# Fitting a helical binder to a SnoaL-like protein

How can a helix grip a surface made partly of strands and partly of loops? This site, on a SnoaL-like domain-containing protein from Actinomycetes, mixes nonpolar side chains, charged groups and exposed backbone. A binder must match its shape and compensate for the water it strips from polar atoms.

Target sequence: MNAMTTETTRLQLRYLTDRAEIADLLDRYLRSLDEGRFDESWARAFHTEDVTAEMPIGTVRGRNALLDHVRRGMALFDRTVHLGTNAVIEIDGDRATARGAQLSTHVLADGSGGSGGSGRTGGSGGSRRTGGSGEVFVSAGHVDHELVRTADGWRIAASSLRIVWTQGTPPRLPAGLGPAD

Starting minibinder, 73 residues: YRPTRESQNQLENLQDKYRQIKEALEANGGLDEGDLGYLQFYYLLARHHARNYPGDPDAHRIYDEFAELVREN

Structure prediction before any mutation:
Amino acid sequence: MNAMTTETTRLQLRYLTDRAEIADLLDRYLRSLDEGRFDESWARAFHTEDVTAEMPIGTVRGRNALLDHVRRGMALFDRTVHLGTNAVIEIDGDRATARGAQLSTHVLADGSGGSGGSGRTGGSGGSRRTGGSGEVFVSAGHVDHELVRTADGWRIAASSLRIVWTQGTPPRLPAGLGPAD
Amino acid sequence: YRPTRESQNQLENLQDKYRQIKEALEANGGLDEGDLGYLQFYYLLARHHARNYPGDPDAHRIYDEFAELVREN
Repeated sequence: MNAMTTETTRLQLRYLTDRAEIADLLDRYLRSLDEGRFDESWARAFHTEDVTAEMPIGTVRGRNALLDHVRRGMALFDRTVHLGTNAVIEIDGDRATARGAQLSTHVLADGSGGSGGSGRTGGSGGSRRTGGSGEVFVSAGHVDHELVRTADGWRIAASSLRIVWTQGTPPRLPAGLGPAD
Repeated sequence: YRPTRESQNQLENLQDKYRQIKEALEANGGLDEGDLGYLQFYYLLARHHARNYPGDPDAHRIYDEFAELVREN
């Protein structure tokens, strides 16, 4: 085996390993959202210190701000199931992108979804929503991630969520969780 | 400007939600607390859509419509 063939094999193995690590990171991230253990260790396991997240409700910058946002946002839901798939991963050295679909399903916590609502603006069985738990919200869209290789492995440096369609009763956003600007 | 199927699907979702809110307003003479929550959420979604598709006049139109509705309620 000559030096060129050995180097080509090593680069191919690095690429395959990087793809597997990125896919695993994103899968573990989605499962972690449903498990609900949001602390500094969680935030460091998935994100760079200067991570940004662009979401319909606003942009969050910094790992500590993201942790706070996730805690407060996920508190609006009693149960969630997050599914991600169709990830197109592109790797360029120590940087990567992953573009994929995300289906996010939520059962609203008591008092989180317009409990006084009649259902007249899109919720079926609106009278059932008054004072009740169990209202469902589903969003489907696309998530683009930017990732960087760190000394501790790959980490999410930026995320962008674009919602394509929704069904059900959206959560009522508390003060301080809505748009920063 | 030439919309993609994805951007058109997003726009149609927003238009549908806007229509539903307008129908509730007309039918009831106002928006209750749950309806205001609906309006808040889709206003933010419309704003995000317009930012993602800045060259699409329909994206700006639906955002302006939601913004007007927020100001009125």

Every structure and effect on binding described here comes from computer prediction, not from laboratory testing. Each design is made from, and compared with, the current lead, meaning the best design so far. Target residues are always labelled as such; all others belong to the binder.

## Helix 2 and the loop before it

Q: F41, on helix 2, rests against target F137 and P170, while loop residue D32 grazes target S118. Are D32E and F41D together predicted to compromise binding?

A: Yes, they are, and the starting design remains the current lead. The variant has no reliable bound arrangement. Putting a carboxylate against nonpolar rings is a plausible cause, although the two replacements are not separated.

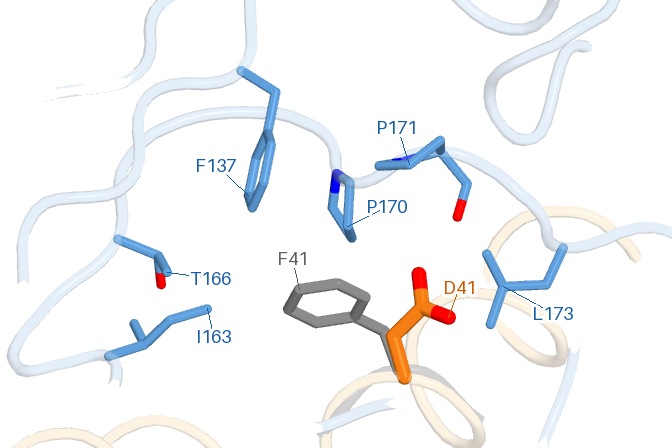
F41D laid onto the earlier design's pose near target F137 and P170, with the old side chain gray, the new one orange and target residues blue. The close-ups each come from a single predicted structure, whose polar contacts are dashed; a bond that most other predictions lack is treated as absent in the text.

Q: D35, on helix 2, touches and hydrogen-bonds to target T121. Does the D35I design hold on as well in the prediction?

A: Yes, about as well, and the replacement is not kept. I35 only brushes target G114. Elsewhere, Q40 gains a hydrogen bond to the backbone of target L173, and E33 stops packing against target R172. These gains and losses may cancel.

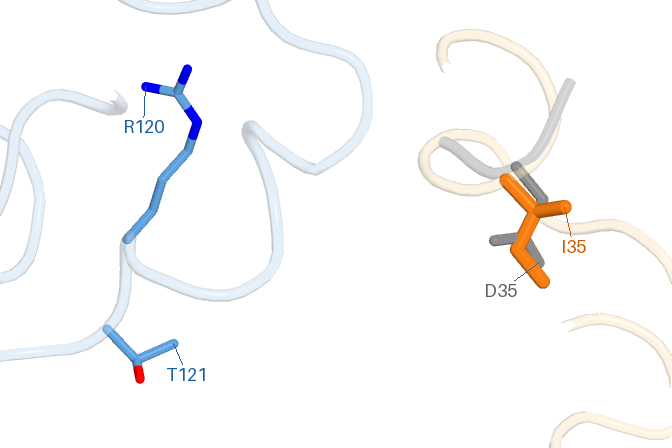
D35I beside target R120 and T121.

Q: D32E is now paired with F41I, again changing the residue near target S118 and the ring on target F137 and P170. Is this design expected to keep, gain or lose binding?

A: It is likely to lose binding, and is set aside. Its placement on the target is uncertain. Isoleucine is nonpolar but may lack the reach and flat face of phenylalanine; D32E could also contribute.

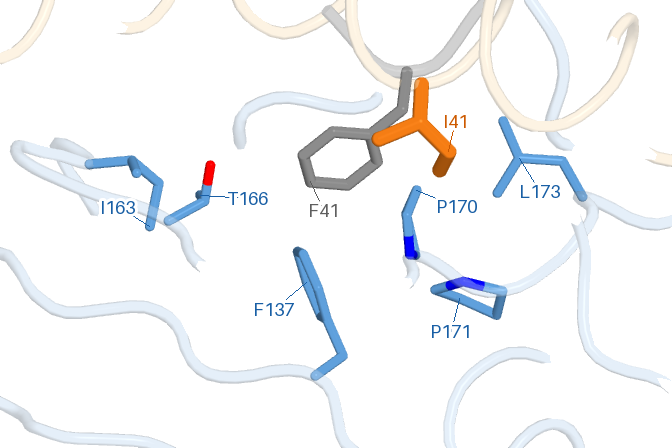
F41I among target F137, P170, P171 and L173.

Q: Y42 lies against target T166 and hydrogen-bonds to it, and L44 contacts target I57 and P179. If we make Y42Q and L44K, do we lose predicted affinity?

A: Yes, predicted affinity falls, so the current lead stands. No dependable complex emerges. Both replacements put flexible polar groups where a ring or hydrocarbon meets the target, so either could spoil the packing.

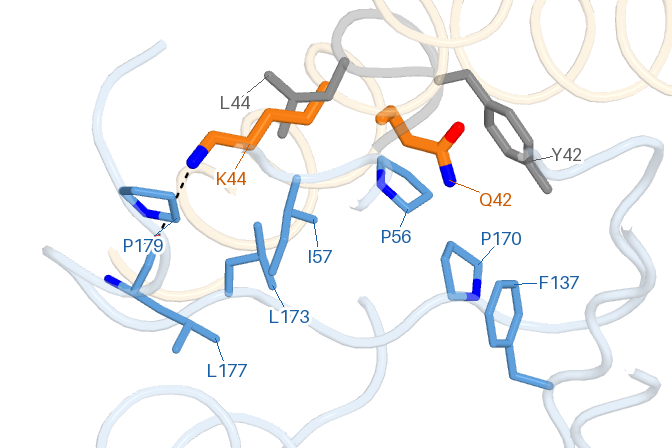
L44K and Y42Q with target P56, I57, F137 and P179.

Q: E6, on helix 1, touches and hydrogen-bonds to target H142, while F41 sits on target F137 and P170. True or false: a design with E6P and F41I is predicted to outperform the current lead.

A: False, it is predicted to underperform and is dropped. Its contacts cannot be read with confidence. Proline cannot make glutamate's hydrogen bond and may disturb the helix, but losing F41 is the common thread with the earlier designs that change this position.

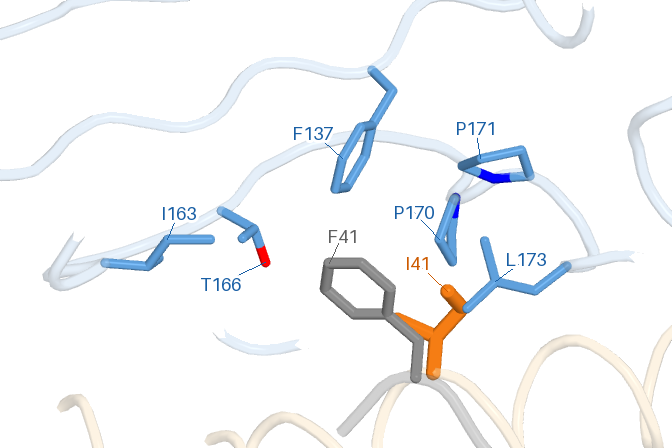
F41I with target F137, I163, T166 and P170.

Q: D32 lightly touches target S118, and E33 lies against target R172 in a salt bridge. With D32A and E33I, is the predicted binder stronger or weaker than the current lead?

A: Weaker in the prediction, so neither replacement stays. The binder finds no convincing position. Losing the charge pair is a reasonable explanation, though two acidic groups disappear at once.

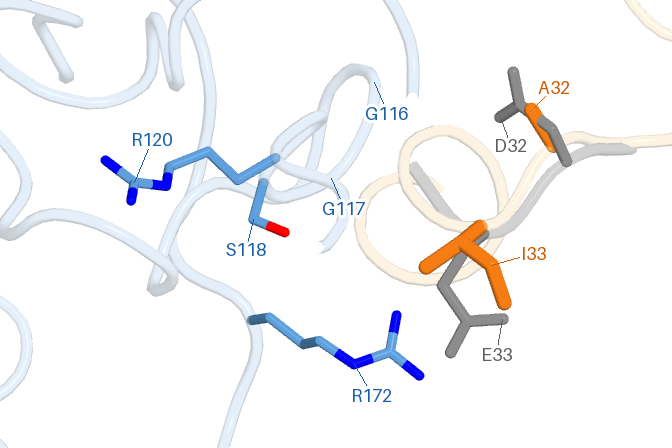
D32A and E33I near target S118, R120 and R172.

## Helix 1 and the rim of the site

Q: A24, on helix 1, only just reaches target T121. Does A24V compromise predicted binding?

A: No, it roughly matches the current lead, which keeps A24. Valine settles against target R120, but contact with a flexible side chain in a glycine-rich stretch may be worth little.

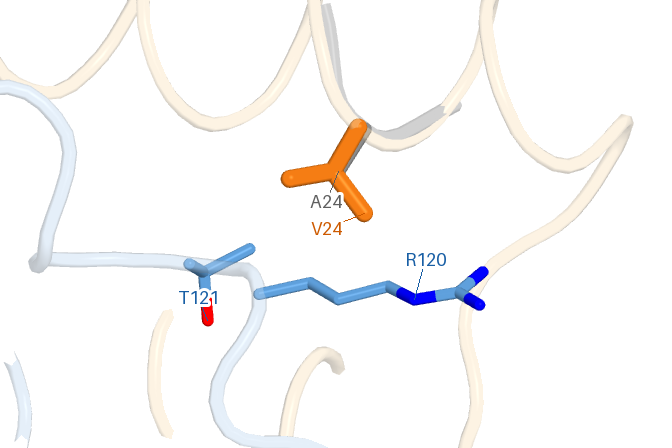
A24V next to target R120 and T121.

Q: N13, on helix 1, leans on target W165, and R51, on helix 2, skims target D181. With N13H and R51K, does the modelled binder still hold on as well?

A: Yes, and it is predicted to hold even better, becoming the current lead. H13 contacts target W165 and T166 and hydrogen-bonds to both the backbone and side chain of that threonine. K51 forms a salt bridge with target E54. Histidine's ring, flat yet polar, seems suited to this strand, but either replacement could supply the gain.

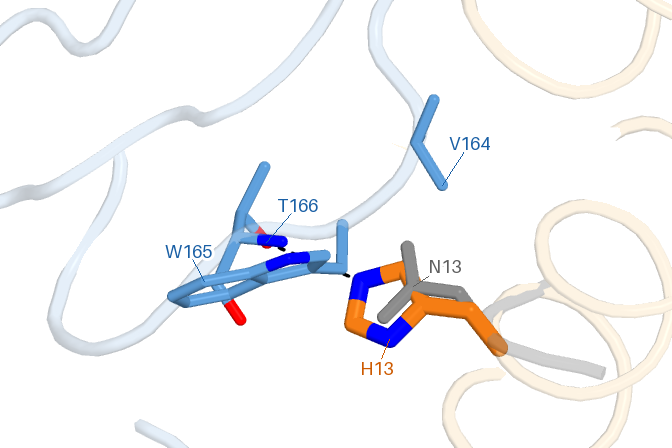
N13H alongside target V164, W165 and T166.

Q: In this lead, loop residue D32 has no lasting contact with the target. Should we expect D32S to keep, gain or lose binding?

A: It is likely to keep it, and the current lead retains D32. Serine makes no lasting contact either, which suggests that the charge here matters little.

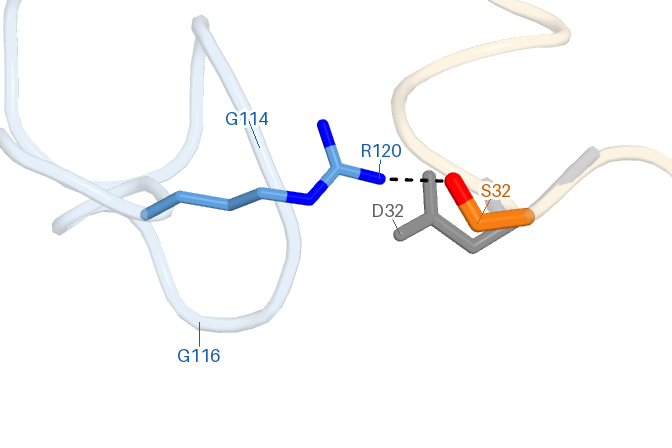
D32S with target G114, G116 and R120.

Q: Q10, on helix 1, presses against target I163 and V164 and hydrogen-bonds to the backbone of target I163. If we make Q10A, does computed affinity drop?

A: No, computed affinity rises greatly, and A10 joins H13 and K51 in the current lead. Alanine only grazes the same two residues. Meanwhile H48 gains a hydrogen bond to the backbone of target L161 and loses its packing against target R162. A small side chain may let the helix sit more comfortably on the strand, outweighing the lost glutamine bond.

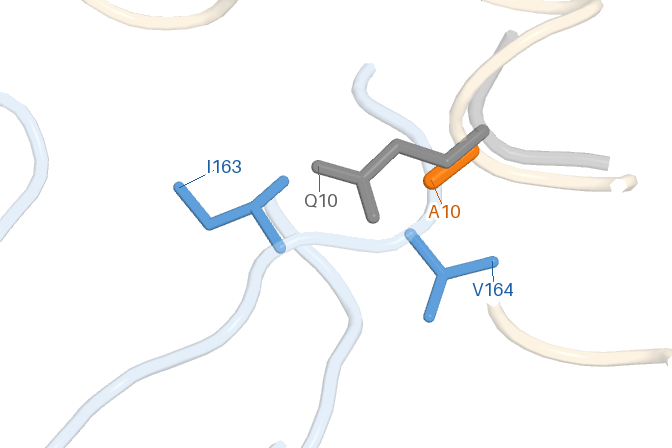
Q10A facing target I163 and V164.

Q: I21, on helix 1, makes glancing contact with target T121, as R47, on helix 2, does with target P179 and D181. True or false: I21W with R47V is expected to bind better than the current lead.

A: False, it is expected to bind far worse and is discarded. No trustworthy complex is obtained, and the faint original contacts do not explain so large a loss. Bulky tryptophan or helix-disfavoring valine might disturb the binder's own fold.

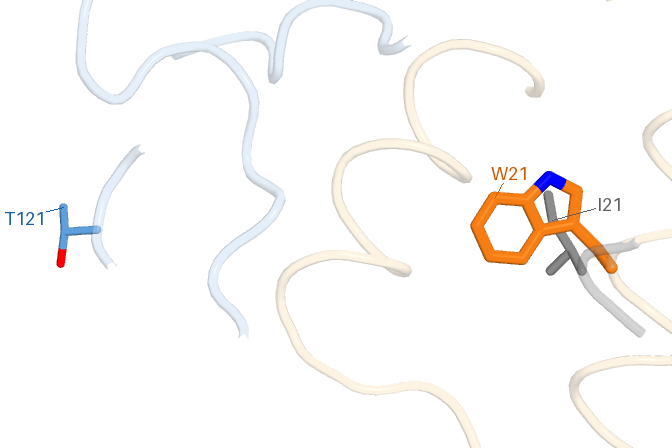
I21W near target T121.

## Across the strands and the proline-rich loop

Q: Loop residue L31 brushes target R120, while Y42 touches and hydrogen-bonds to target T166. Do L31D and Y42E make a stronger or a weaker predicted binder?

A: A much weaker one by prediction, so the current lead stays. The binder shifts: D31 has no stable partner and E42 scarcely reaches target T166. H13 loses its bond to that residue's backbone, and H48 loses contact with target E54. Glutamate probably cannot stand in for the tyrosine ring, though a new charge at position 31 may also hurt.

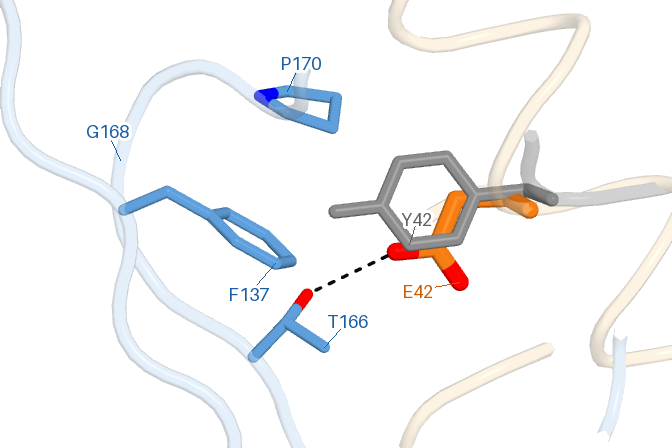
Y42E with target F137, T166 and P170.

Q: In the current lead, K51 only skims target T59, and loop residue Y53 skims target R162. Do K51Y and Y53Q compromise modelled binding?

A: Yes, modelled binding suffers badly, and both are rejected. Y51 just reaches target E54, and Q53 has no persistent contact. H48 loses its packing with target E54 and a hydrogen bond to the backbone of target M55. Removing a positive charge near an acid, or unsettling the end of helix 2, could be responsible.

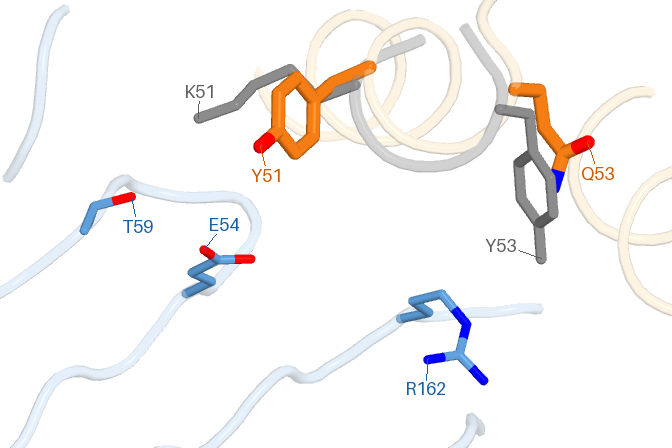
K51Y and Y53Q with target E54, T59 and R162.

Q: A10 lightly touches target I163 and V164, and Q40, on helix 2, grazes target R172 and L173. Is a design with A10M and Q40I predicted to hold on as well as before?

A: No, its predicted hold is far weaker, and it is not kept. Its bound arrangement is unresolved. Methionine may bring back crowding that alanine relieves, but this design cannot separate that from the loss of Q40.

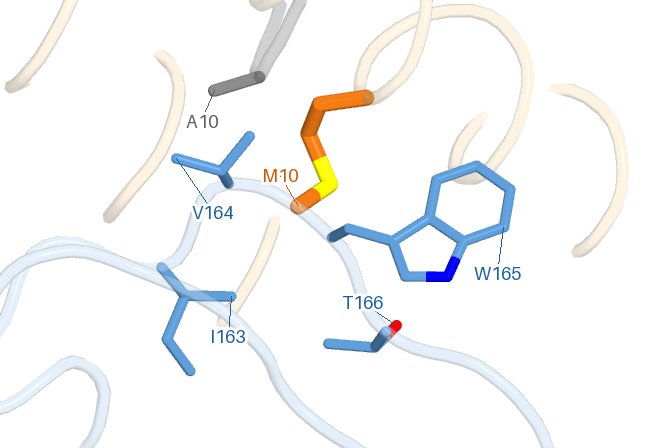
A10M beside target I163, V164, W165 and T166.

Q: Y38 rests on target T121 and P170 and hydrogen-bonds to the backbone of target T121. L44 now only brushes target P56, I57, L173 and P179. Are Y38R and L44I expected to keep, gain or lose binding?

A: They are likely to gain binding, and both enter the current lead. R38 keeps the contact with target P170, while I44 fits against target P56 and I57. H48 gives up its contact with target E54 and its bond to the backbone of target L161. Isoleucine's branching may suit this nonpolar patch, although the credit could equally belong to arginine.

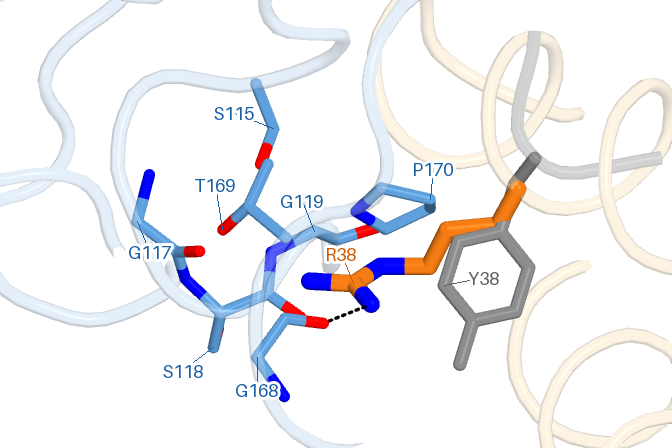
Y38R near target S115, S118, T169 and P170.

Q: Q40 now hydrogen-bonds to the backbone of target L173. If we make Q40I alone, do we lose predicted affinity?

A: Yes, predicted affinity falls, so Q40 stays. Isoleucine makes no sustained contact, and its inability to form the side-chain hydrogen bond is the likely cause. The loss is smaller than for A10M with Q40I, hinting that methionine carries its own cost, though the leads differ.

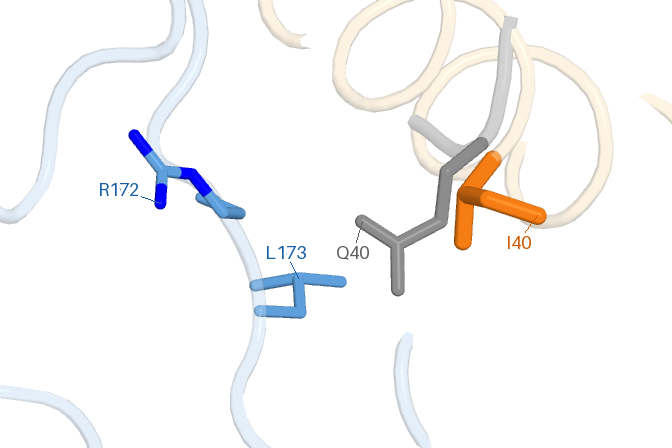
Q40I next to target R172 and L173.

Q: H13 contacts target W165 and T166, hydrogen-bonding to the latter, and H48 lies on target M55 and P56. True or false: H13F with H48Q is predicted to outperform the current lead.

A: False, it is predicted to fall far short and is dropped. F13 keeps the packing but not the hydrogen bonds. Q48 touches target P56 and bonds to the backbone of target L161, but no longer lies on target M55. Y42 loses its bond and packing with target T166, which F41 now touches. The lost polar contacts around that threonine are a plausible cause, with H48Q possibly adding to the cost.

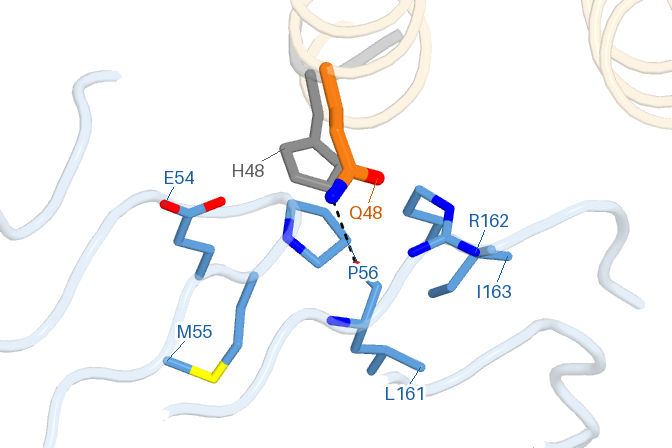
H48Q among target M55, P56 and L161.

Q: A10 now sits against target V164, and R38 against target P170. Which better describes the prediction for A10L with R38Q: a stronger binder or a weaker one?

A: A far weaker predicted binder, leaving the current lead unchanged. Both new residues keep the same partners, and contacts even appear between E6 and target V164, F41 and target T166, and I44 and target P179. These contacts do not explain the loss. Extra bulk at position 10 would fit the glutamine and methionine results, but losing arginine's charge may matter too.

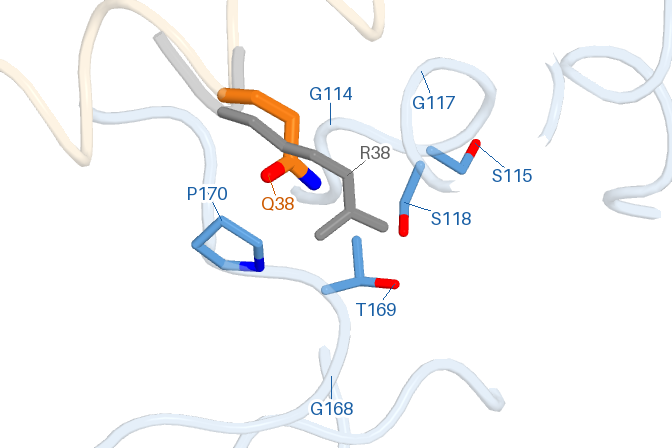
R38Q with target S115, G168, T169 and P170.

## The whole interface

The best design overall carries Q10A, N13H, Y38R, L44I and R51K. It is predicted to bind far better than the start, and its interface is modelled with confidence.

Final sequence: YRPTRESQNALEHLQDKYRQIKEALEANGGLDEGDLGRLQFYYILARHHAKNYPGDPDAHRIYDEFAELVREN

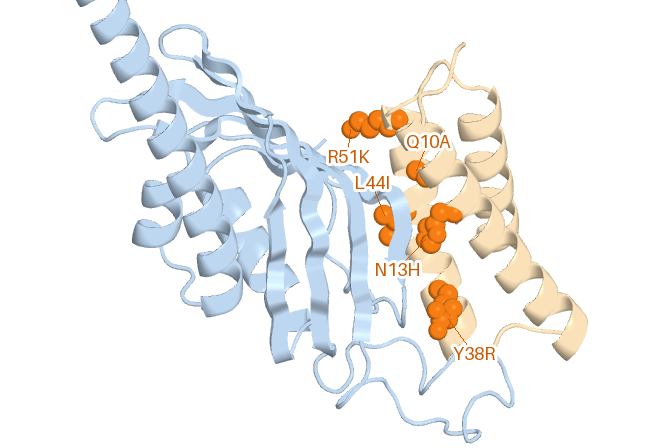
The final complex, with the target pale blue, the binder pale orange and side chains that differ from the start as orange spheres.

On helix 1, the predictions favor a small side chain at position 10, against target V164; alanine there is the only gain traced to a single replacement. At position 13 they favor a ring that can also hydrogen-bond, with histidine meeting target W165 and T166. E6 adds contact with target H142 and a salt bridge to target R162.

On helix 2, the favored design has a largely nonpolar center. Aromatic F41 meets target F137, P170, P171 and L173, while aliphatic I44 and L45 together cover target P56, I57 and I163. H48 rests on target M55 and P56, and R38 on target P170. Polar partners surround this center: Y42 bonds to target T166, Q40 to the backbone of target L173, acidic E33 pairs with target R172, and basic K51 with target E54 and D181.

The single replacements at positions 24, 32 and 35 make little predicted difference, whereas exchanging the amide at 40 for isoleucine is costly. With less certainty, because the replacements come in pairs, the predictions also favor avoiding bulk at 10, loss of the rings at 41 and 42, charge at 41, 42 or 44, a purely nonpolar ring at 13, and removal of the charges at 33 and 51.